A binder for this site had to cover a mixed surface, in which greasy side chains lay close to charges of both signs. Burying nonpolar groups is generally favorable, whereas stripping water from a charge is costly unless a partner replaces it. The target was a coenzyme Q-binding protein COQ10 START domain-containing protein from Pasteurellaceae, or possibly one domain of it. Every structure and outcome described here was predicted by a structural model, and none was verified by experiment.

Target sequence: MPTINQSALVPYSAAQMYQLVNNYERYPEFVPGCVNGRTLTQNGHELTAELVISKAGIRQQFTTRNQMVENRSIKMQLVEGPFRFLQGEWQFDELDECCCKIALKLEFEFSNPLIAMAFGQIFTHLTSKMIDAFKQRAREVYHGAN

Starting binder sequence: GKEALMEELRRLIEAGRPISREKVEELLAEAKRYLPEESVRHVEKVFAKAEAGKVSGELVVSMMLFHLED

Predicted starting complex, target first:
């Protein structure tokens, strides 16, 4: 079962990083392999997000239900997609008024063995670059450290 | 070179041990060879906070790495 467990310390607040991660409609601008992202529904501290990942001629769409604690965490559970299992969590730990620790934990298993063979390493690689993508996006959007 | 410095910074962060003031100063002096003045000023500001006990030396090293990765 592929897993991602990564973290980084960044010179941005937890609120700043949470805002970038929770803005799924902007993912195509900077998230590797993401060609579409949207928030389908939102009610209180729960939303449903749809992402489309395309790489090497393979296009996959999935939807998660996300439970949010503002500026602190986003827990993701699979609603629909090519997975038998997908769940994950973003955590944002404020360290100082200008700095935070961001962490991503993700576990998944594709439901179709042929898709797993063809796309599994690609998807694992793209998701392993998520922290780096958000670090770079933060540099662009916030234009310097606090 | 720069890549070797970045790898050392990653190793120090991964170890999770306190990093001495002297080691932080040594790393910063080397990092200045690869960083623009703006990035150096930011890291120095974080270092001043670490000397005041407000943040850890590990945060200083992490911010060096953050800027080197840019």
């Amino acid at each position: 079962m592929p897993t991602i467990n990564q973290s980084a310390l960044v010179p941005y607040s937890a609120a700043q990083m949470y805002q970038l991660v929770n803005n799924y409609e902007r993912y195509p601008e900077f998230v590797p392999g993401c060609v579409n992202g949207r928030t389908l529904t939102q009610n209180g501290h729960e939303l449903t997000a749809e992402l489309v990942i395309s790489k090497a001629g393979i296009r996959q769409q999935f939807t998660t239900r996300n439970q949010m604690v503002e500026n602190r965490s986003i827990k993701m559970q699979l609603v629909e997609g090519p997975f038998r299992f997908l769940q994950g969590e973003w955590q944002f730990d404020e360290l100082d008024e200008c700095c935070c620790k961001i962490a991503l934990k993700l576990e998944f298993e594709f439901s179709n063995p042929l898709i797993a063979m063809a796309f599994g390493q690609i998807f694992t690689h793209l998701t392993s670059k998520m922290i780096d993508a958000f670090k770079q996006r933060a540099r662009e959007v916030y234009h310097g450290a606090n | 070179g720069k890549e070797a410095l970045m790898e050392e910074l990653r190793r120090l962060i991964e170890a999770g041990r306190p990093i001495s003031r002297e080691k932080v100063e040594e790393l910063l002096a080397e990092a200045k060879r690869y960083l623009p003045e703006e990035s150096v000023r930011h890291v120095e500001k974080v270092f001043a906070k670490a000397e005041a006990g407000k943040v850890s030396g590990e945060l200083v090293v992490s911010m060096m790495l953050f800027h080197l990765e840019d």

On the target, strands supplied Leu9, Val10, Leu95, Asp96 and Cys99, loops supplied Pro11, Tyr12 and Cys98, and helical structure carried Lys135 and Arg139. The 70-residue minibinder met this surface mainly with its third helix, which included positions 42 to 50, and its fourth, which included positions 58 to 69. Each candidate was made by mutating the running best, initially the starting design, and was then compared with it.

The first candidate carried K45R, at a binder lysine that only grazed the target's Asn146. The binder bearing K45R was predicted to perform like the running best, which stayed in place. Arg45 made no steady contact with the target, so the exchange of one long, positive side chain for another probably mattered little at this fringe position.

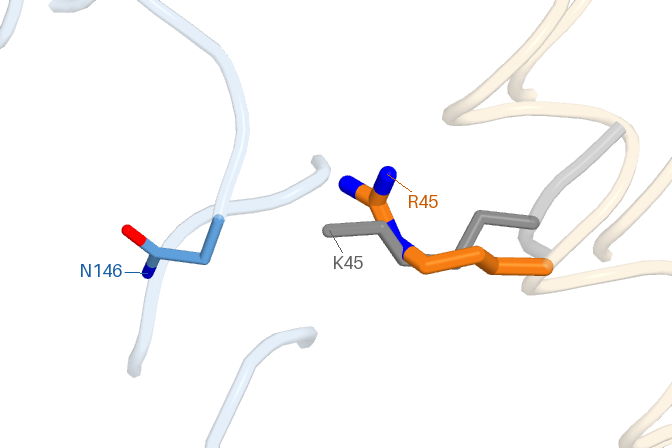
K45R is shown near Asn146, with the old side chain in gray, the new one in orange and target residues in blue. Each close-up shows one of several predicted models, with close polar atoms joined by dashes; the discussion ignores those that don't recur across predictions.

The next candidate combined M63K and F66M in the fourth helix. Met63 had rested on the target's Leu9, Val10 and Pro11, while Phe66 had lain against Val10, Pro11, Tyr12, Lys135 and Arg139, with a backbone hydrogen bond to Arg139. For this variant, binding was expected to be weaker than the running best's, and the pair was dropped. The model could not place the binder reliably. A charge among nonpolar groups and the loss of an aromatic ring were both plausible causes, but they could not be separated.

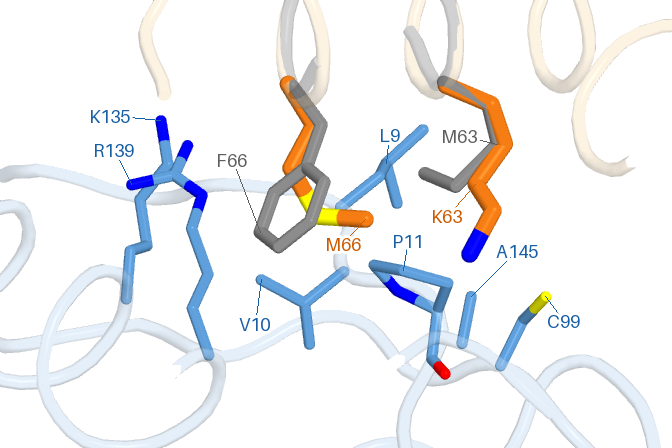
M63K and F66M are laid onto the earlier design's pose, beside target residues including Leu9, Val10, Pro11, Lys135 and Arg139.

H42W altered a third-helix histidine that had touched the target's Pro11 and Ala145. Binding was evaluated computationally, and the mutation hurt it, so His42 stayed. No dependable binding arrangement emerged. Tryptophan's fused rings may have been too bulky for the space beside Pro11.

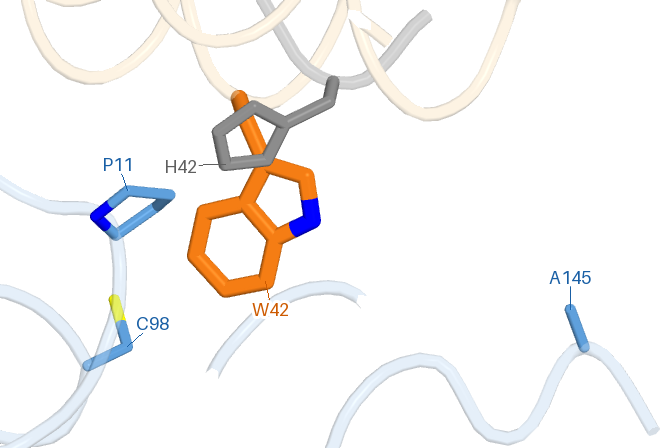
H42W is shown with the target's Pro11, Cys98 and Ala145.

F66Y added a hydroxyl group to the binder ring that stretched between the target's Pro11 region and Arg139. The binder bearing F66Y underperformed the running best in the prediction and was set aside. Its position on the target was uncertain, but the small chemical difference suggested that the ring's tip lacked either room or a hydrogen-bonding partner for a hydroxyl.

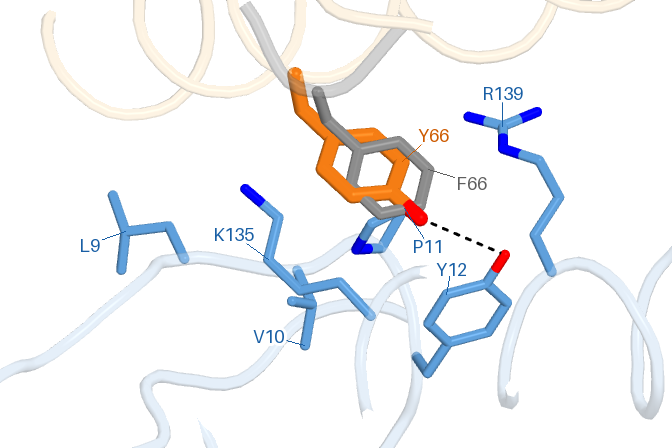
F66Y is shown with the target's Leu9, Val10, Pro11, Tyr12, Lys135 and Arg139.

H42F returned to the binder histidine that lay against the target's Pro11 and Ala145. For the H42F variant, binding was expected to be stronger than the running best's, and it became the new running best. Phe42 kept the Pro11 contact and met Cys98 and Asn146 in place of Ala145, while the binder's Glu58 came to rest on Leu9. A single nonpolar ring probably suited proline and cysteine better than a polar imidazole, without tryptophan's bulk.

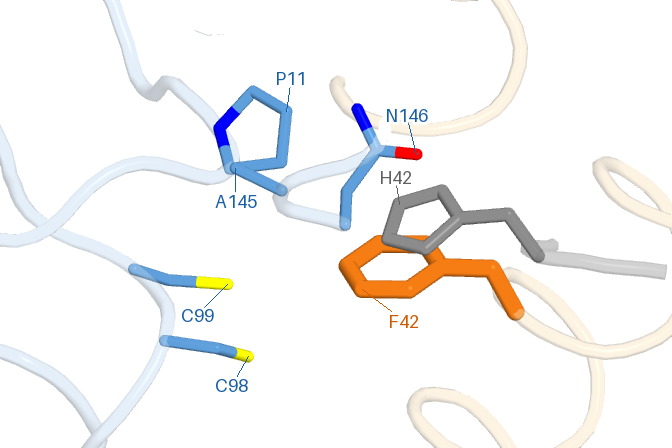
H42F is shown with the target's Pro11, Cys98, Cys99, Ala145 and Asn146.

K49R changed the third-helix lysine that lay against the target's Asp96 and formed a salt bridge with it. In the model, K49R helped binding, and it was carried forward. Arg49 preserved both interactions, and the binder's Val55, in a loop, now touched Asp96 too. Arginine's flat guanidinium group can engage both oxygens of a carboxylate, which may have made the pairing more secure.

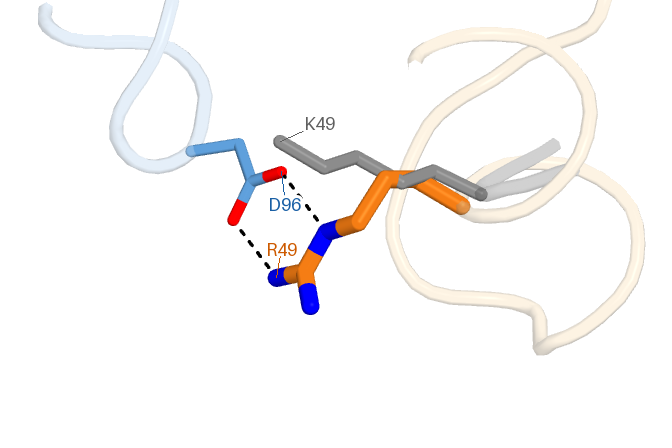
K49R is shown with the target's Asp96.

R49H and F66V were then made together, replacing the binder's salt-bridge partner for Asp96 and the ring that covered the target's Pro11, Tyr12, Lys135 and Arg139. The binder bearing both was predicted to underperform the running best by a wide margin and was discarded. It found no convincing placement. Histidine is short and mostly neutral, and valine covers much less surface than phenylalanine, so either mutation could have been responsible.

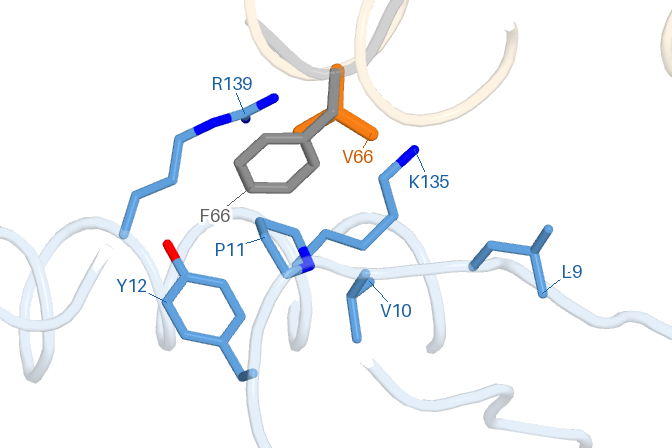
F66V is laid onto the earlier design's pose, near target residues including Pro11, Tyr12, Lys135 and Arg139.

M63I replaced the binder methionine that by now touched the target's Leu9, Val10, Pro11 and Cys99. For this variant, binding was expected to be far weaker than the running best's, and Met63 was retained. The model gave no trustworthy complex to explain the loss. Both residues are nonpolar, but isoleucine branches close to the backbone and may have fitted poorly among the neighbors present in this design.

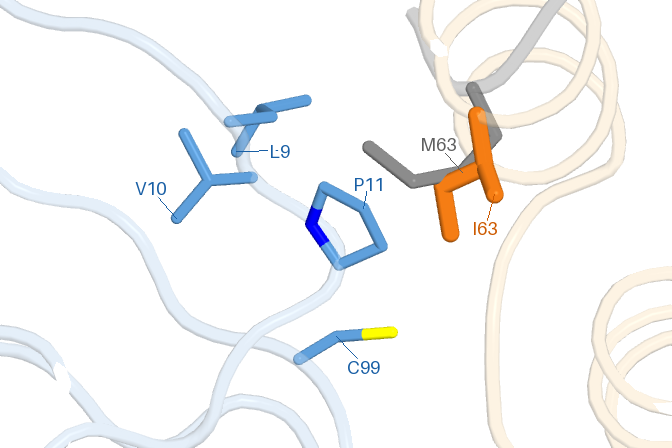
M63I is shown with the target's Leu9, Val10, Pro11 and Cys99.

Another candidate paired A50F with D70N. The binder's Ala50 had made no lasting contact with the target, and Asp70, just past the fourth helix, had leaned on the target's Arg139. Computed binding was neither helped nor hurt, and the pair was not adopted. Phe50 likewise stayed clear of the target, and Asn70 still touched Arg139. The negative charge at position 70 therefore seemed dispensable, although opposing effects could have cancelled.

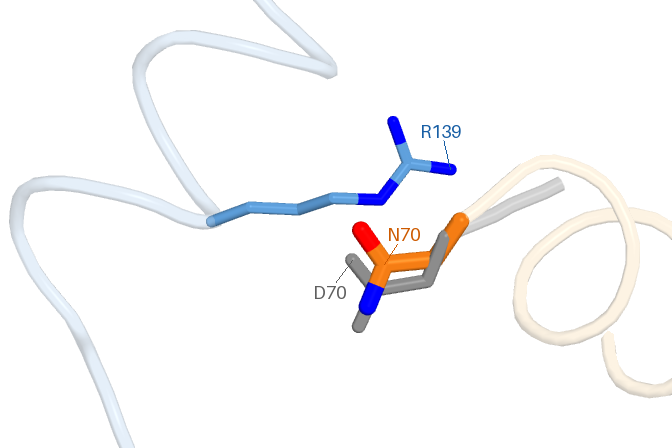
D70N is shown with the target's Arg139.

H67F changed a fourth-helix histidine that had only brushed the target's Pro11 and Asn146. The binder bearing H67F was predicted to outperform the running best and took its place. Phe67 settled against Pro11 and Ala145, and the binder's Phe42 gained a contact with Cys99. Aromatic faces pack well against proline rings, so the gain probably came from enclosing Pro11 more fully in nonpolar surface.

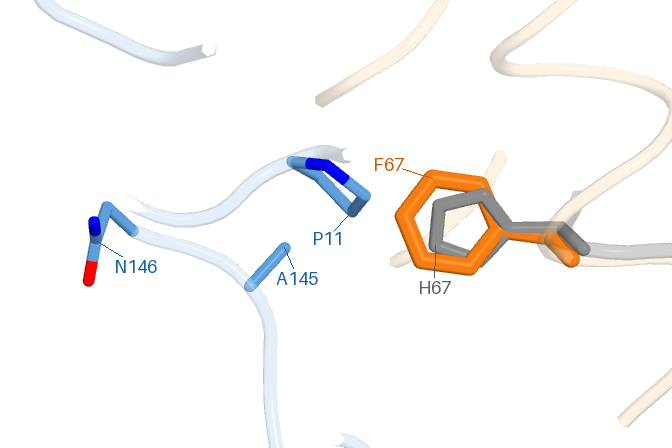
H67F is shown with the target's Pro11, Ala145 and Asn146.

F66E put a carboxylate where the binder's ring had covered the target's Pro11 and Tyr12 and adjoined Lys135 and Arg139. For the F66E variant, binding was expected to be much weaker than the running best's, and Phe66 stayed. No reliable complex was obtained. The nearby positive charges apparently could not repay the lost packing, perhaps because the ring had used the hydrocarbon stems of lysine and arginine as a nonpolar surface.

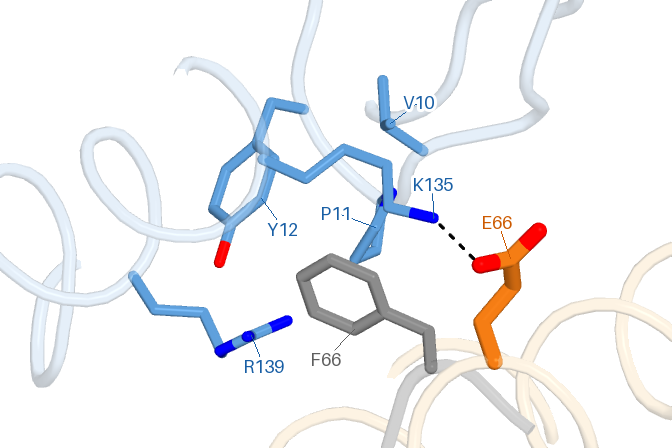
F66E is shown with the target's Val10, Pro11, Tyr12, Lys135 and Arg139.

V46L was next combined with M63I. The binder's Val46, in the third helix, had scarcely reached the target's Cys98, and Met63 lay on Leu9, Val10 and Pro11. Together the mutations helped predicted binding, and both entered the running best. Leu46 reached Asp96 and Cys99, Ile63 rested on Val10, Pro11 and Cys99, and the binder's Leu59 gained a contact with Leu95.

M63I alone had fared badly, so its effect seemed to depend on its surroundings. The longer Leu46 may have complemented the shorter Ile63 around the target's Cys99. However, Phe67 had also arrived since that earlier candidate, and V46L was never tried alone, so neither mutation could be given the credit.

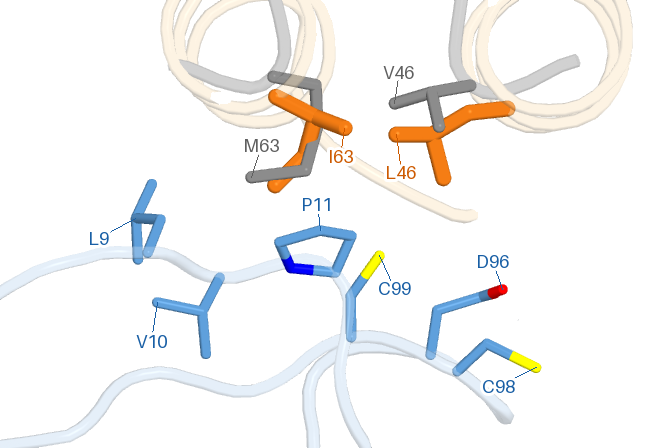
V46L and M63I are shown with the target's Leu9, Val10, Pro11, Asp96, Cys98 and Cys99.

L46E and F66R introduced charges at the binder leucine touching the target's Asp96 and Cys99 and at the ring spanning Val10, Pro11, Tyr12, Lys135 and Arg139. The binder bearing both was predicted to fall far short of the running best and was rejected. The model could not settle on a placement. Each new residue would have faced like charge, Glu46 near Asp96 and Arg66 near Lys135 and Arg139, though their separate costs remained unknown.

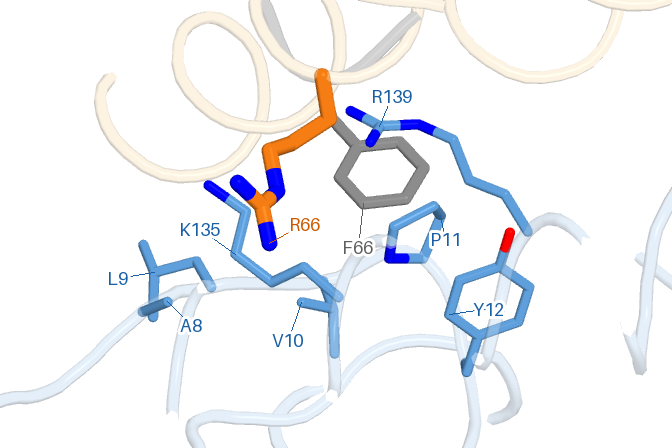
F66R is laid onto the earlier design's pose, near target residues including Pro11, Tyr12, Lys135 and Arg139.

R49F exchanged the binder arginine paired with the target's Asp96 for an aromatic residue. For this variant, binding was expected to be far weaker than the running best's, so Arg49 remained. The binder's location on the target became uncertain. Phenylalanine could not form the salt bridge, and it may also have shielded the carboxylate from water while offering no polar partner.

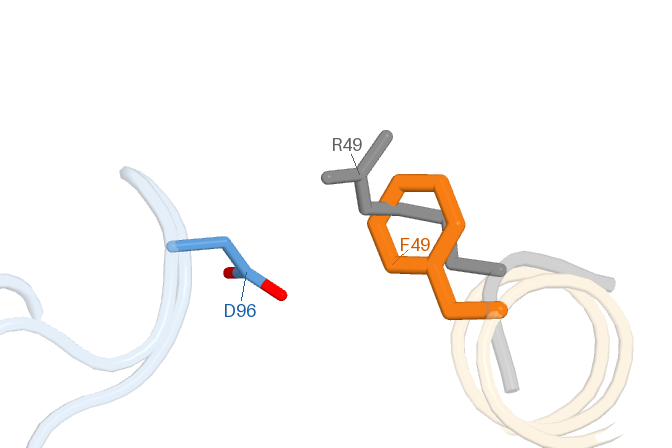
R49F is shown with the target's Asp96.

L59I rearranged the branching of a fourth-helix leucine that sat against the target's Leu9, Leu95 and Cys99. Binding was evaluated in the model, where L59I hurt it greatly, and Leu59 was kept. Ile59 only skimmed Leu9 and Leu95 and no longer met Cys99. The binder's Ile63 gained a contact with Leu9, but Glu58 lost its own. Because the two residues are isomers, shape was the likely cause, with leucine's more distant branch filling the space better.

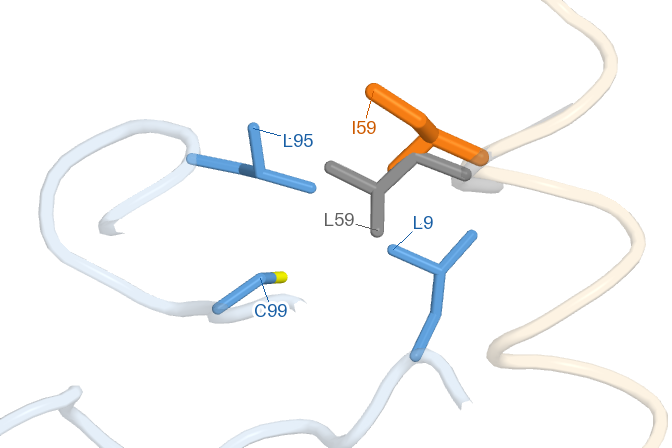
L59I is shown with the target's Leu9, Leu95 and Cys99.

R49S placed a small polar residue at the binder position that formed the salt bridge to the target's Asp96. The binder bearing R49S was predicted to underperform the running best and was not retained. Ser49 made only glancing contact with Asp96, and the salt bridge was gone. The loss was milder than with phenylalanine, possibly because serine left the carboxylate open to water.

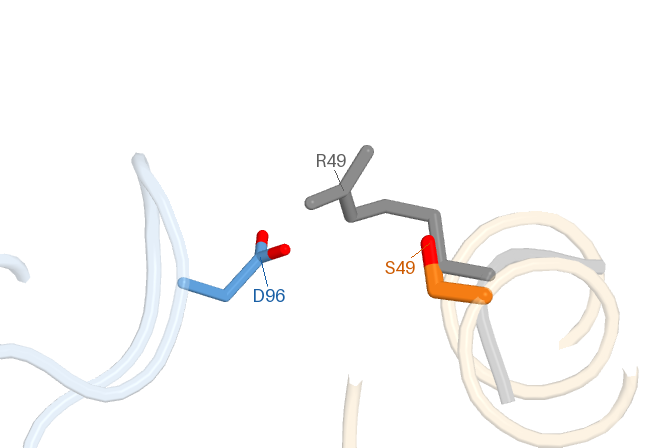
R49S is shown with the target's Asp96.

L46A trimmed the binder leucine lying on the target's Asp96 and Cys99 to a methyl group. For the L46A variant, binding was expected to be much weaker than the running best's, and Leu46 stayed. No credible complex was found. Alanine presumably left a gap beside Cys99, consistent with a need for nonpolar bulk at this position.

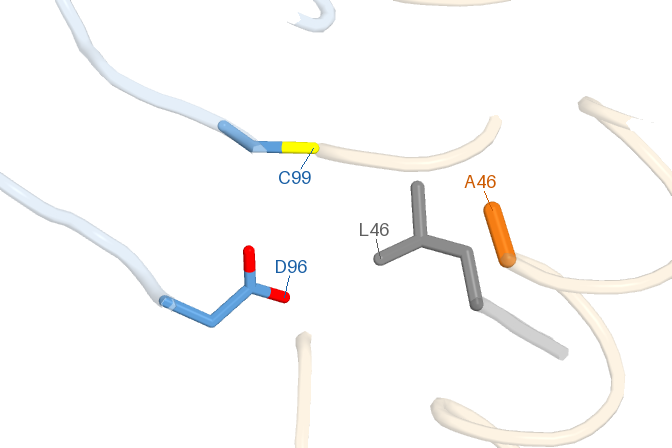
L46A is shown with the target's Asp96 and Cys99.

The best design overall thus carried H42F, V46L, K49R, M63I and H67F. It was predicted to bind far better than the starting design, and its interface was modelled with confidence.

Final binder sequence: GKEALMEELRRLIEAGRPISREKVEELLAEAKRYLPEESVRFVEKLFARAEAGKVSGELVVSIMLFFLED

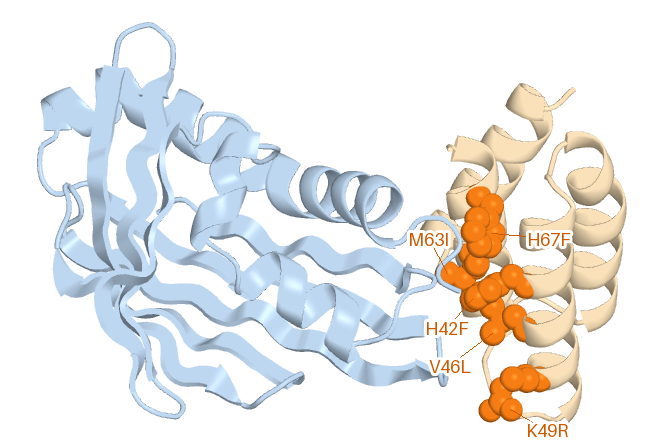
The whole final complex is shown with the target in pale blue, the binder in pale orange and the side chains that differ from the start as orange spheres.

For this target, the predictions favored a closely fitted nonpolar core with charge pairs at its edges. Around the target's Pro11, they favored phenylalanine at binder positions 42, 66 and 67. Phe66 also reached Val10, Tyr12, Lys135 and Arg139, and every candidate that replaced it fared worse. Around Cys99, they favored Leu46 and Leu59, the latter also covering Leu9 and Leu95, with Ile63 favored only in the design that also held Leu46 and Phe67. The target's Asp96 was best served by a long, positive side chain at position 49, preferably arginine. The binder's Val55, Glu58, Ser62 and Asp70 completed the rim, along with Glu69, whose salt bridge had moved from Lys135 to Arg139.

The predictions argued against tryptophan at binder position 42, alanine at 46, uncharged residues at 49, isoleucine at 59, and tyrosine or glutamate at 66. Candidates that put charges into the core all lost ground, while the substitutions tried at 45, 50 and 70 made little difference. Within the core, nonpolar character alone was not enough, and the predictions favored side chains whose length and branching matched both the target and their binder neighbors.